# Substitutions in an antibody Fv against a molybdopterin synthase sulfur carrier subunit

The target was the molybdopterin synthase sulfur carrier subunit from Clostridia.

Target sequence: MQVKVKLLGILSFTYPAFSKFRYVEIEKGETVRDLQERLGLPVNEVHFISVNGKMVEEDYVLSDKDEVIFFPNVSGG

Starting Fv, numbered sequentially along each chain: VH: QVQLVQSGAEVKKPGASVKVSCKAFGYTFTNYFIHWVRQAPGQGLEWVGWIDAFSGTTNYAQKFQGRVTMTRDTSISTAYMELSRLRSDDTAVYYCARFDLYKNAADIWGQGTMVTVSS VL: DIQMTQSPSSVSASVGDRVTIACRASESIGSYLNWYQQRPGKAPQLLIYAASTLQSGVPSRFSGSGSGTDFTLTINSLQPEDFATYYCQQVLSLRSTFGGGTKLEIK

Predicted complex (target, then binder):
């Protein structure tokens, strides 16, 4: 199974491989949290995650061809 | 201090295009998204789209797909919205707004740009 | 797209009253809801984000509640400056939408 992954904001600079959509292999039953961990995206660097254009919680179970976008955690000041 | 300043009012004929600018002051422009929202006279707010000021990635409301283009110039901290093939029901005040990703909300708004489309 | 329905479309009230404005989403949006105030001739201003969190500088007489599909903005002890139009906005979807607005008028 594969999903498309993109990072926005400062994350696209920090992790340039995902500045455009890139396919990532996933296992059946894999959650957004599991995917985030495998990609090495620290919890404190991501604030929102969307799947297919809607915000999801970290326990969302991924499906084949899902479109996943990670949004940065932008500190104030 | 922190503010968004938009370009002046525009009067256009049907079929023309308009490009509205939105210059950011007092904050790191690339740390935020810019949303564009319009309001026809006497009507409610209508979301047009957003642009990620860092990457230039955009997302548009379906009714504007193919007619709107959002861009930015990070060197002058300015966002742009261009609307083409104008018609009279595009007459509205166009707002830009800074969208804070932590809040997931528009916490700073520009003053609005009136765009009038008439024959 | 997710439709946002506000009710009532207008309400008349007196200074000192408690006013409640409703916003309903066409599908569950969790707490991904914002409230904005727009005074006549002015740009909108953020009041509440994440359904219930007050924006900095917003008076404590404003409060937001709800989750899922049904949301409420409450203004306690209405002040003269609160006569404005109020909009909800869903931000669950990357294609955001606003409610139709509720105009709060002086009685």
């Amino acid at each position: 199974m594969q999903v498309k992954v993109k990072l926005l904001g400062i994350l696209s600079f920090t992790y340039p491989a995902f500045s455009k959509f890139r396919y990532v292999e996933i296992e059946k039953g894999e959650t957004v949290r599991d995917l985030q961990e495998r990609l090495g995206l620290p919890v404190n660097e991501v604030h929102f995650i969307s799947v297919n254009g809607k915000m999801v919680e970290e326990d969302y179970v991924l499906s084949d061809k899902d479109e996943v976008i990670f949004f940065p955690n932008v500190s104030g000041g | 201090q922190v503010q968004l300043v938009q370009s002046g009012a525009e009067v256009k004929k049907p079929g023309a295009s308009v490009k509205v600018s939105c210059k950011a002051f007092g904050y790191t422009f690339t740390n935020y998204f810019i949303h564009w929202v319009r309001q026809a006279p006497g009507q409610g707010l209508e979301w047009v789209g957003w642009i990620d000021a860092f990457s230039g990635t955009t997302n548009y409301a379906q009714k504007f797909q193919g007619r709107v283009t959002m861009t930015r110039d990070t060197s002058i901290s300015t966002a742009y919205m261009e609307l083409s093939r104008l018609r009279s029901d595009d007459t509205a005040v166009y707002y830009c707004a800074r969208f804070d990703l932590y809040k997931n909300a528009a916490d700073i708004w520009g003053q609005g740009t009136m765009v009038t489309v008439s024959s | 797209d997710i439709q946002m329905t506000q009710s009532p479309s207008s309400v008349s009230a007196s200074v000192g009253d408690r006013v409640t404005i409703a916003c309903r989403a066409s599908e569950s949006i969790g707490s991904y809801l914002n409230w904005y105030q727009q005074r006549p001739g002015k740009a909108p201003q953020l009041l509440i984000y994440a359904a219930s969190t007050l924006q900095s500088g917003v008076p404590s007489r404003f409060s937001g509640s709800g989750s899922g599909t049904d949301f409420t903005l409450t203004i306690n002890s209405l002040q003269p400056e609160d006569f404005a139009t109020y909009y909800c906005q869903q931000v669950l979807s990357l294609r955001s939408t606003f409610g139709g607005g509720t105009k709060l008028e002086i009685k």

All structures and binding outcomes described here were estimated by computation, and none was measured.

## Step 1: Glutamate in place of H:Thr57

Glutamate in place of H:Thr57, in CDR-H2, was predicted to be tolerated, ranking about level with the start. (H: and L: mark heavy- and light-chain residues; target residues have no prefix.) Threonine hydrogen-bonded to Lys6 and lay against Leu8. Glutamate kept the Leu8 contact and formed a salt bridge with Lys6, apparently an even exchange. The start remained the reference, the best design so far.

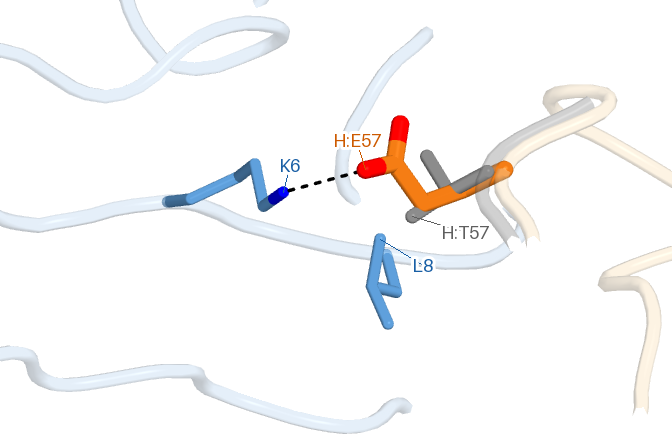
Glutamate (orange) in place of H:Thr57 (gray), with target residues Lys6 and Leu8 in blue. Throughout, dashed lines are the polar contacts of just the one model drawn; the text follows the consensus of the predictions, so the two can differ.

## Step 2: Aspartate in place of L:Leu94

Aspartate in place of L:Leu94, in CDR-L3, was predicted to be very damaging. Leucine had rested against Ser50, Gly53 and Phe71, with a hydrogen bond between its backbone and that of Gly53. The variant could not be placed reliably on the target, but burying a charge beside Phe71 would probably be costly.

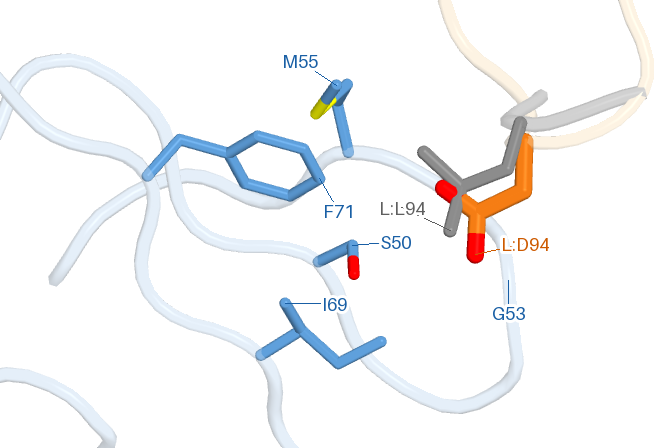
Aspartate in place of L:Leu94, overlaid on the reference pose near target Ser50, Gly53 and Phe71.

## Step 3: Leucine in place of H:Asn104

Leucine in place of H:Asn104, in CDR-H3, ranked higher, and this variant became the reference. Asparagine had touched only Phe48, whereas leucine also reached Met55. A nonpolar side chain plausibly suited these two hydrophobic residues better. Elsewhere, H:Asp100 gained a hydrogen bond to the Gly76 backbone.

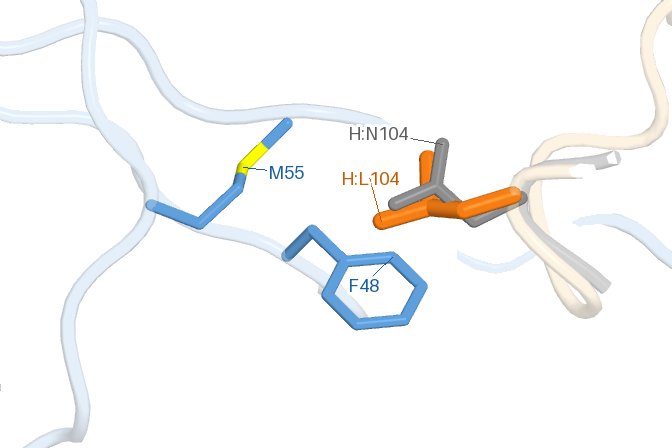
Leucine in place of H:Asn104, beside target Phe48 and Met55.

## Step 4: Isoleucine in place of H:Leu104

Isoleucine in place of H:Leu104 ranked lower, so leucine stayed. Isoleucine kept the contact with Phe48 but missed Met55. H:Asp100 also lost its bond to Gly76, and L:Tyr32 its contact with Phe48. New packing of H:Leu101 against Phe48 and L:Leu94 against Ser50 evidently did not compensate. Since both isomers are hydrophobic, the position of the branch seemed to matter.

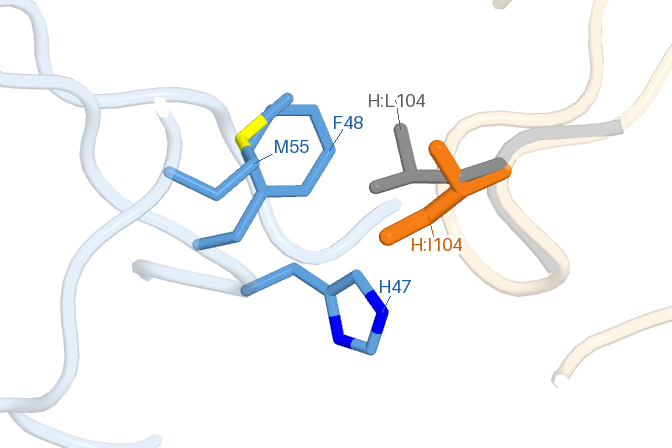
Isoleucine in place of H:Leu104, with target His47, Phe48 and Met55.

## Step 5: Lysine in place of H:Thr57

Lysine in place of H:Thr57 was predicted to be harmful and was not kept. In this reference, threonine touched only Leu8. Lysine added contact with Lys6 and a hydrogen bond to the Ser19 backbone. Repulsion from Lys6 may have outweighed these gains, which would fit the tolerance of glutamate here.

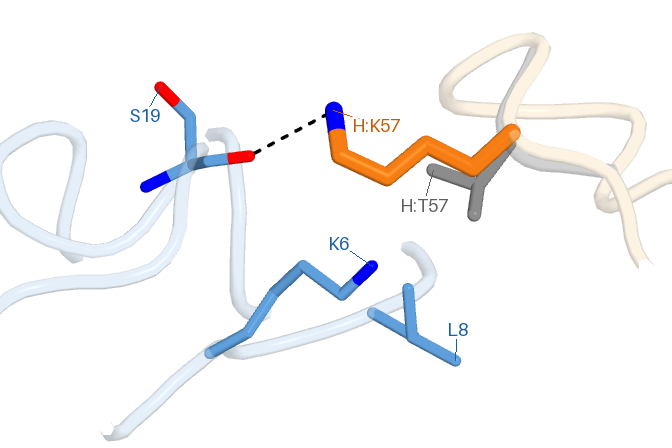
Lysine in place of H:Thr57, near target Lys6, Leu8 and Ser19.

## Step 6: Tyrosine in place of L:Leu94

With tyrosine in place of L:Leu94, the design ranked far lower. Leucine had fitted against Gly53 and Phe71, and the variant gave no dependable model of the complex. The larger, rigid ring may have lacked room so close to the target backbone.

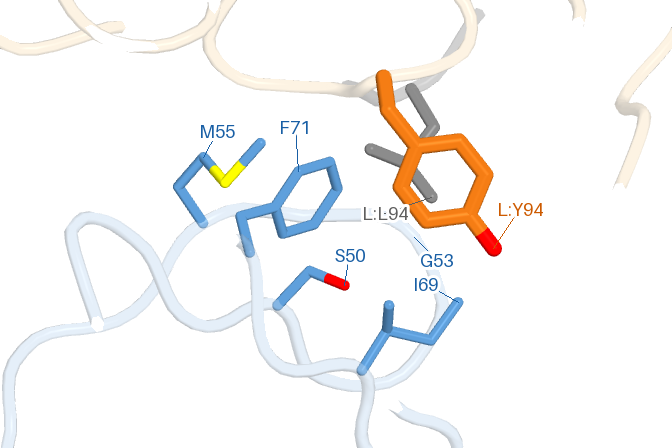
Tyrosine in place of L:Leu94, with target Ser50, Gly53 and Phe71.

## Step 7: Threonine in place of H:Asp52

Threonine in place of H:Asp52, in CDR-H2, was predicted to be severely damaging. Aspartate had hydrogen-bonded to the backbone of Gly9, in a target loop. The variant's binding mode was uncertain, but a short hydroxyl side chain probably could not reproduce the carboxylate's bond.

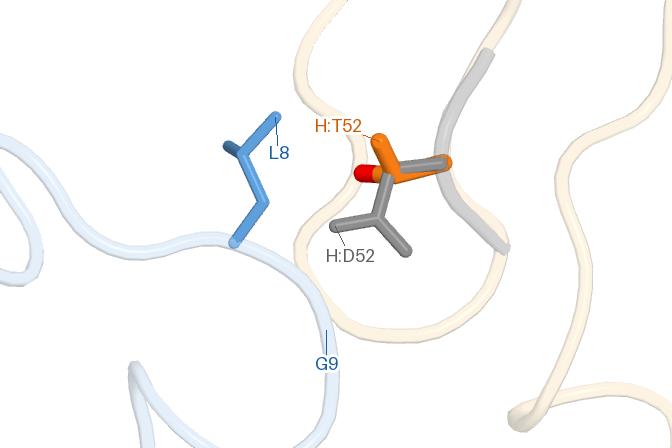
Threonine in place of H:Asp52, superimposed on the reference pose beside target Leu8 and Gly9.

## Step 8: Tyrosine in place of H:Phe54

Tyrosine in place of H:Phe54, in CDR-H2, was predicted to be harmless but no better, leaving the reference unchanged. Both rings covered Gly9, Ile10 and Phe13, which suggested that the ring did the work and the hydroxyl added little.

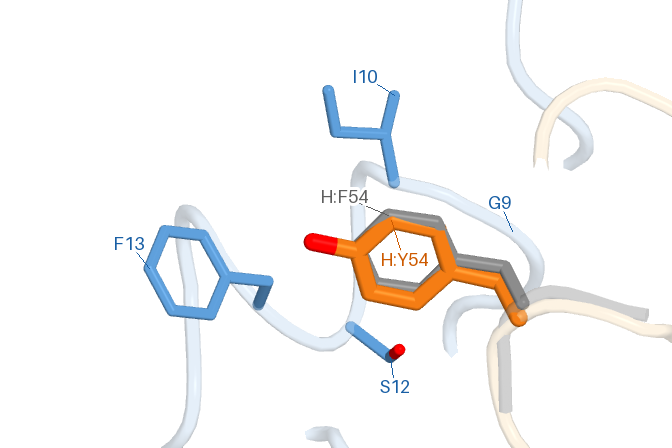
Tyrosine in place of H:Phe54, with target Gly9, Ile10 and Phe13.

## Step 9: Glutamate in place of L:Tyr32

Glutamate in place of L:Tyr32, in CDR-L1, ranked much lower. Tyrosine had both packed against Phe48 and Met55 and hydrogen-bonded to Glu57. No trustworthy pose emerged for the variant. Glutamate would presumably cover the hydrophobic pair poorly and repel Glu57.

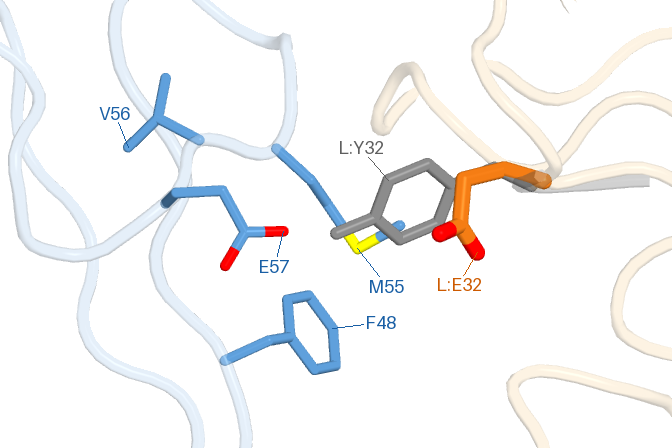
Glutamate in place of L:Tyr32, near target Phe48, Met55 and Glu57.

## Step 10: Tryptophan in place of H:Ser55

Tryptophan in place of H:Ser55, in CDR-H2, was predicted to be very harmful. Serine had only grazed Leu8 and Ser12, and the variant could not be positioned with confidence. Sparse contact does not guarantee free space, and the bulky indole may have crowded the target.

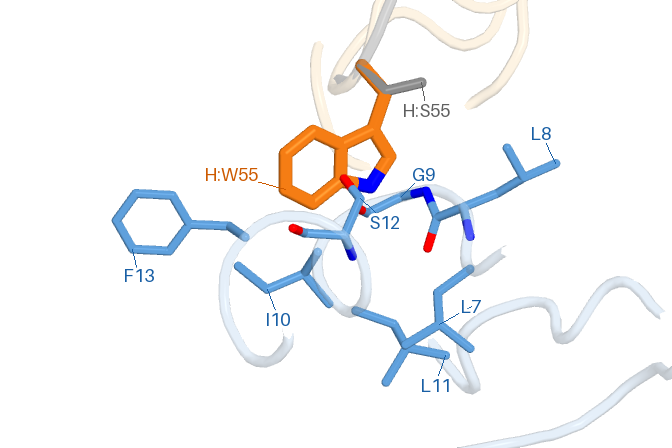
Tryptophan in place of H:Ser55, overlaid on the reference pose beside target Leu7 through Phe13.

## Step 11: Threonine in place of H:Tyr32

Threonine in place of H:Tyr32, in CDR-H1, was predicted to be advantageous and joined H:Leu104 in the reference. Tyrosine had lain against Gly76 and hydrogen-bonded to the backbones of Gly76 and Gly77. Threonine merely brushed Gly76, while H:Tyr27 gained contact with that residue. These contacts did not readily explain the gain, although a smaller side chain may have let the target's C-terminal tail settle more comfortably.

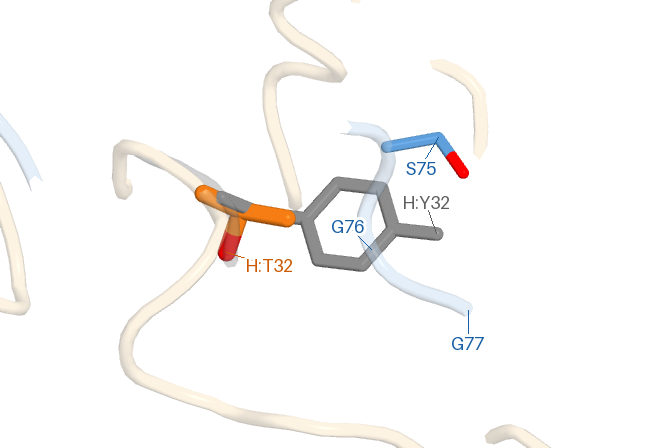
Threonine in place of H:Tyr32, with target Ser75, Gly76 and Gly77.

## Step 12: Glutamine in place of H:Asp52

Glutamine in place of H:Asp52 ranked far lower. The reference still had aspartate's bond to the Gly9 backbone, whereas the variant's placement was unresolved. Together with the threonine result, this suggested that polarity was insufficient without aspartate's charge or geometry.

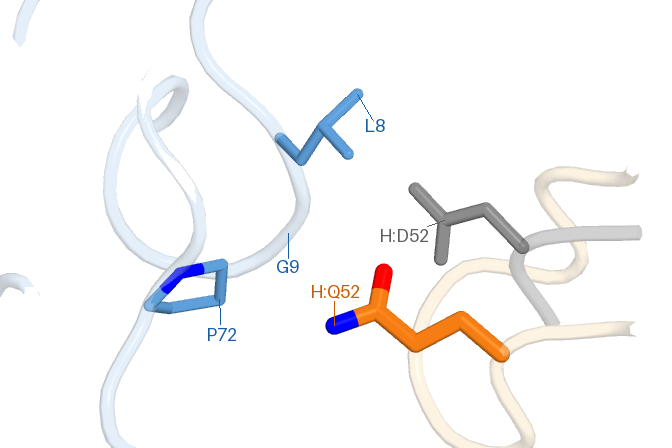
Glutamine in place of H:Asp52, near target Leu8, Gly9 and Pro72.

## Step 13: Glutamine in place of H:Phe54

Glutamine in place of H:Phe54 was predicted to be highly damaging. It still touched Gly9 but lost Ile10 and Phe13. Since tyrosine had preserved both the contacts and the ranking, this hydrophobic helical patch appeared to need a broad ring.

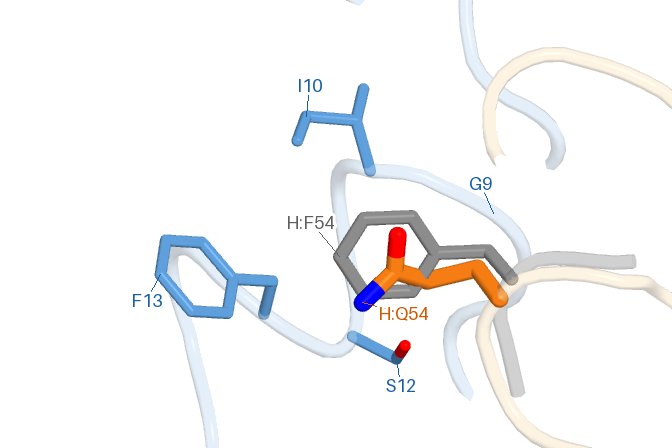
Glutamine in place of H:Phe54, with target Gly9, Ile10 and Phe13.

## Step 14: Arginine in place of H:Tyr102

Arginine in place of H:Tyr102, in CDR-H3, ranked far higher and was carried into the reference. Both residues packed against His47 and bonded to it through their own backbone. Arginine also stretched along Asn73, Val74 and Ser75, hydrogen-bonding to both the backbone and side chain of Asn73. Tyrosine's backbone bond with Val74 disappeared, as did the bond from H:Asp100 to Gly76. Arginine's reach and hydrogen-bond donors probably more than repaid those losses.

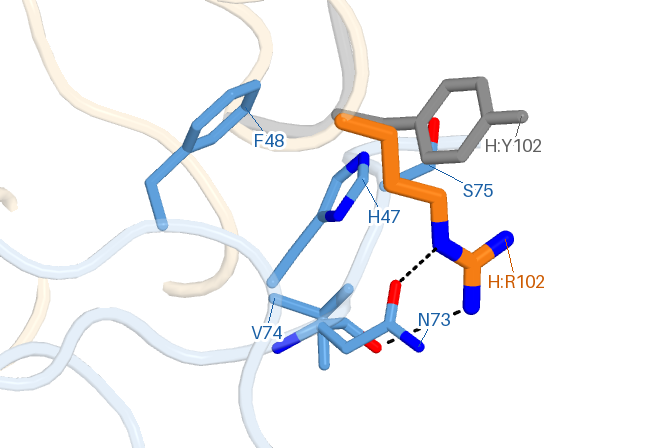
Arginine in place of H:Tyr102, with target His47, Asn73, Val74 and Ser75.

## Step 15: Asparagine in place of L:Leu94

With asparagine in place of L:Leu94, the design ranked much lower. Asparagine retained the packing and backbone bond with Gly53 but lost Phe71. Alongside the aspartate and tyrosine results, this pointed to a need for a moderately sized nonpolar side chain.

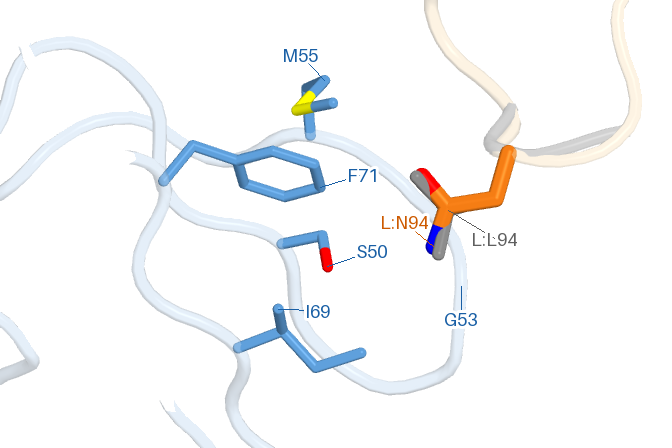
Asparagine in place of L:Leu94, near target Ser50, Gly53 and Phe71.

## The design with H:Thr32, H:Arg102 and H:Leu104

The best design combined threonine in place of H:Tyr32, arginine in place of H:Tyr102 and leucine in place of H:Asn104. It ranked far higher than the start, and its interface was predicted with confidence.

Final Fv: VH: QVQLVQSGAEVKKPGASVKVSCKAFGYTFTNTFIHWVRQAPGQGLEWVGWIDAFSGTTNYAQKFQGRVTMTRDTSISTAYMELSRLRSDDTAVYYCARFDLRKLAADIWGQGTMVTVSS VL: DIQMTQSPSSVSASVGDRVTIACRASESIGSYLNWYQQRPGKAPQLLIYAASTLQSGVPSRFSGSGSGTDFTLTINSLQPEDFATYYCQQVLSLRSTFGGGTKLEIK

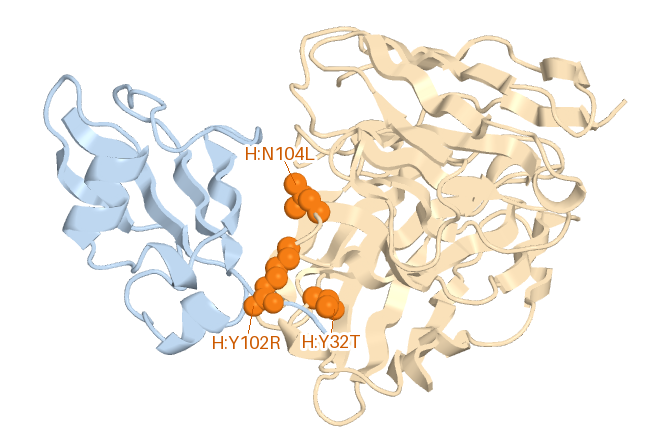
The final complex, with the target pale blue, the binder pale orange and the side chains that differ from the start as orange spheres.

## What the predictions favored for this target

The predictions favored well-fitted cover for the target's hydrophobic patches. That meant an aromatic ring at H:54 against Ile10 and Phe13, leucine at L:94 against Phe71, and H:Leu104 with L:Tyr32 over Phe48 and Met55. Along the target's loops, they favored aspartate at H:52 for the Gly9 backbone, arginine at H:102 for Asn73 through Ser75, and threonine over tyrosine at H:32 beside the terminal glycines. H:Phe33, L:Glu27 and L:Leu92 also made contacts in the model but were never varied.

The choices to avoid were polar or charged replacements for the hydrophobic contacts, bulky rings at H:55 or L:94, isoleucine at H:104, threonine or glutamine at H:52, and lysine at H:57 beside the target's Lys6.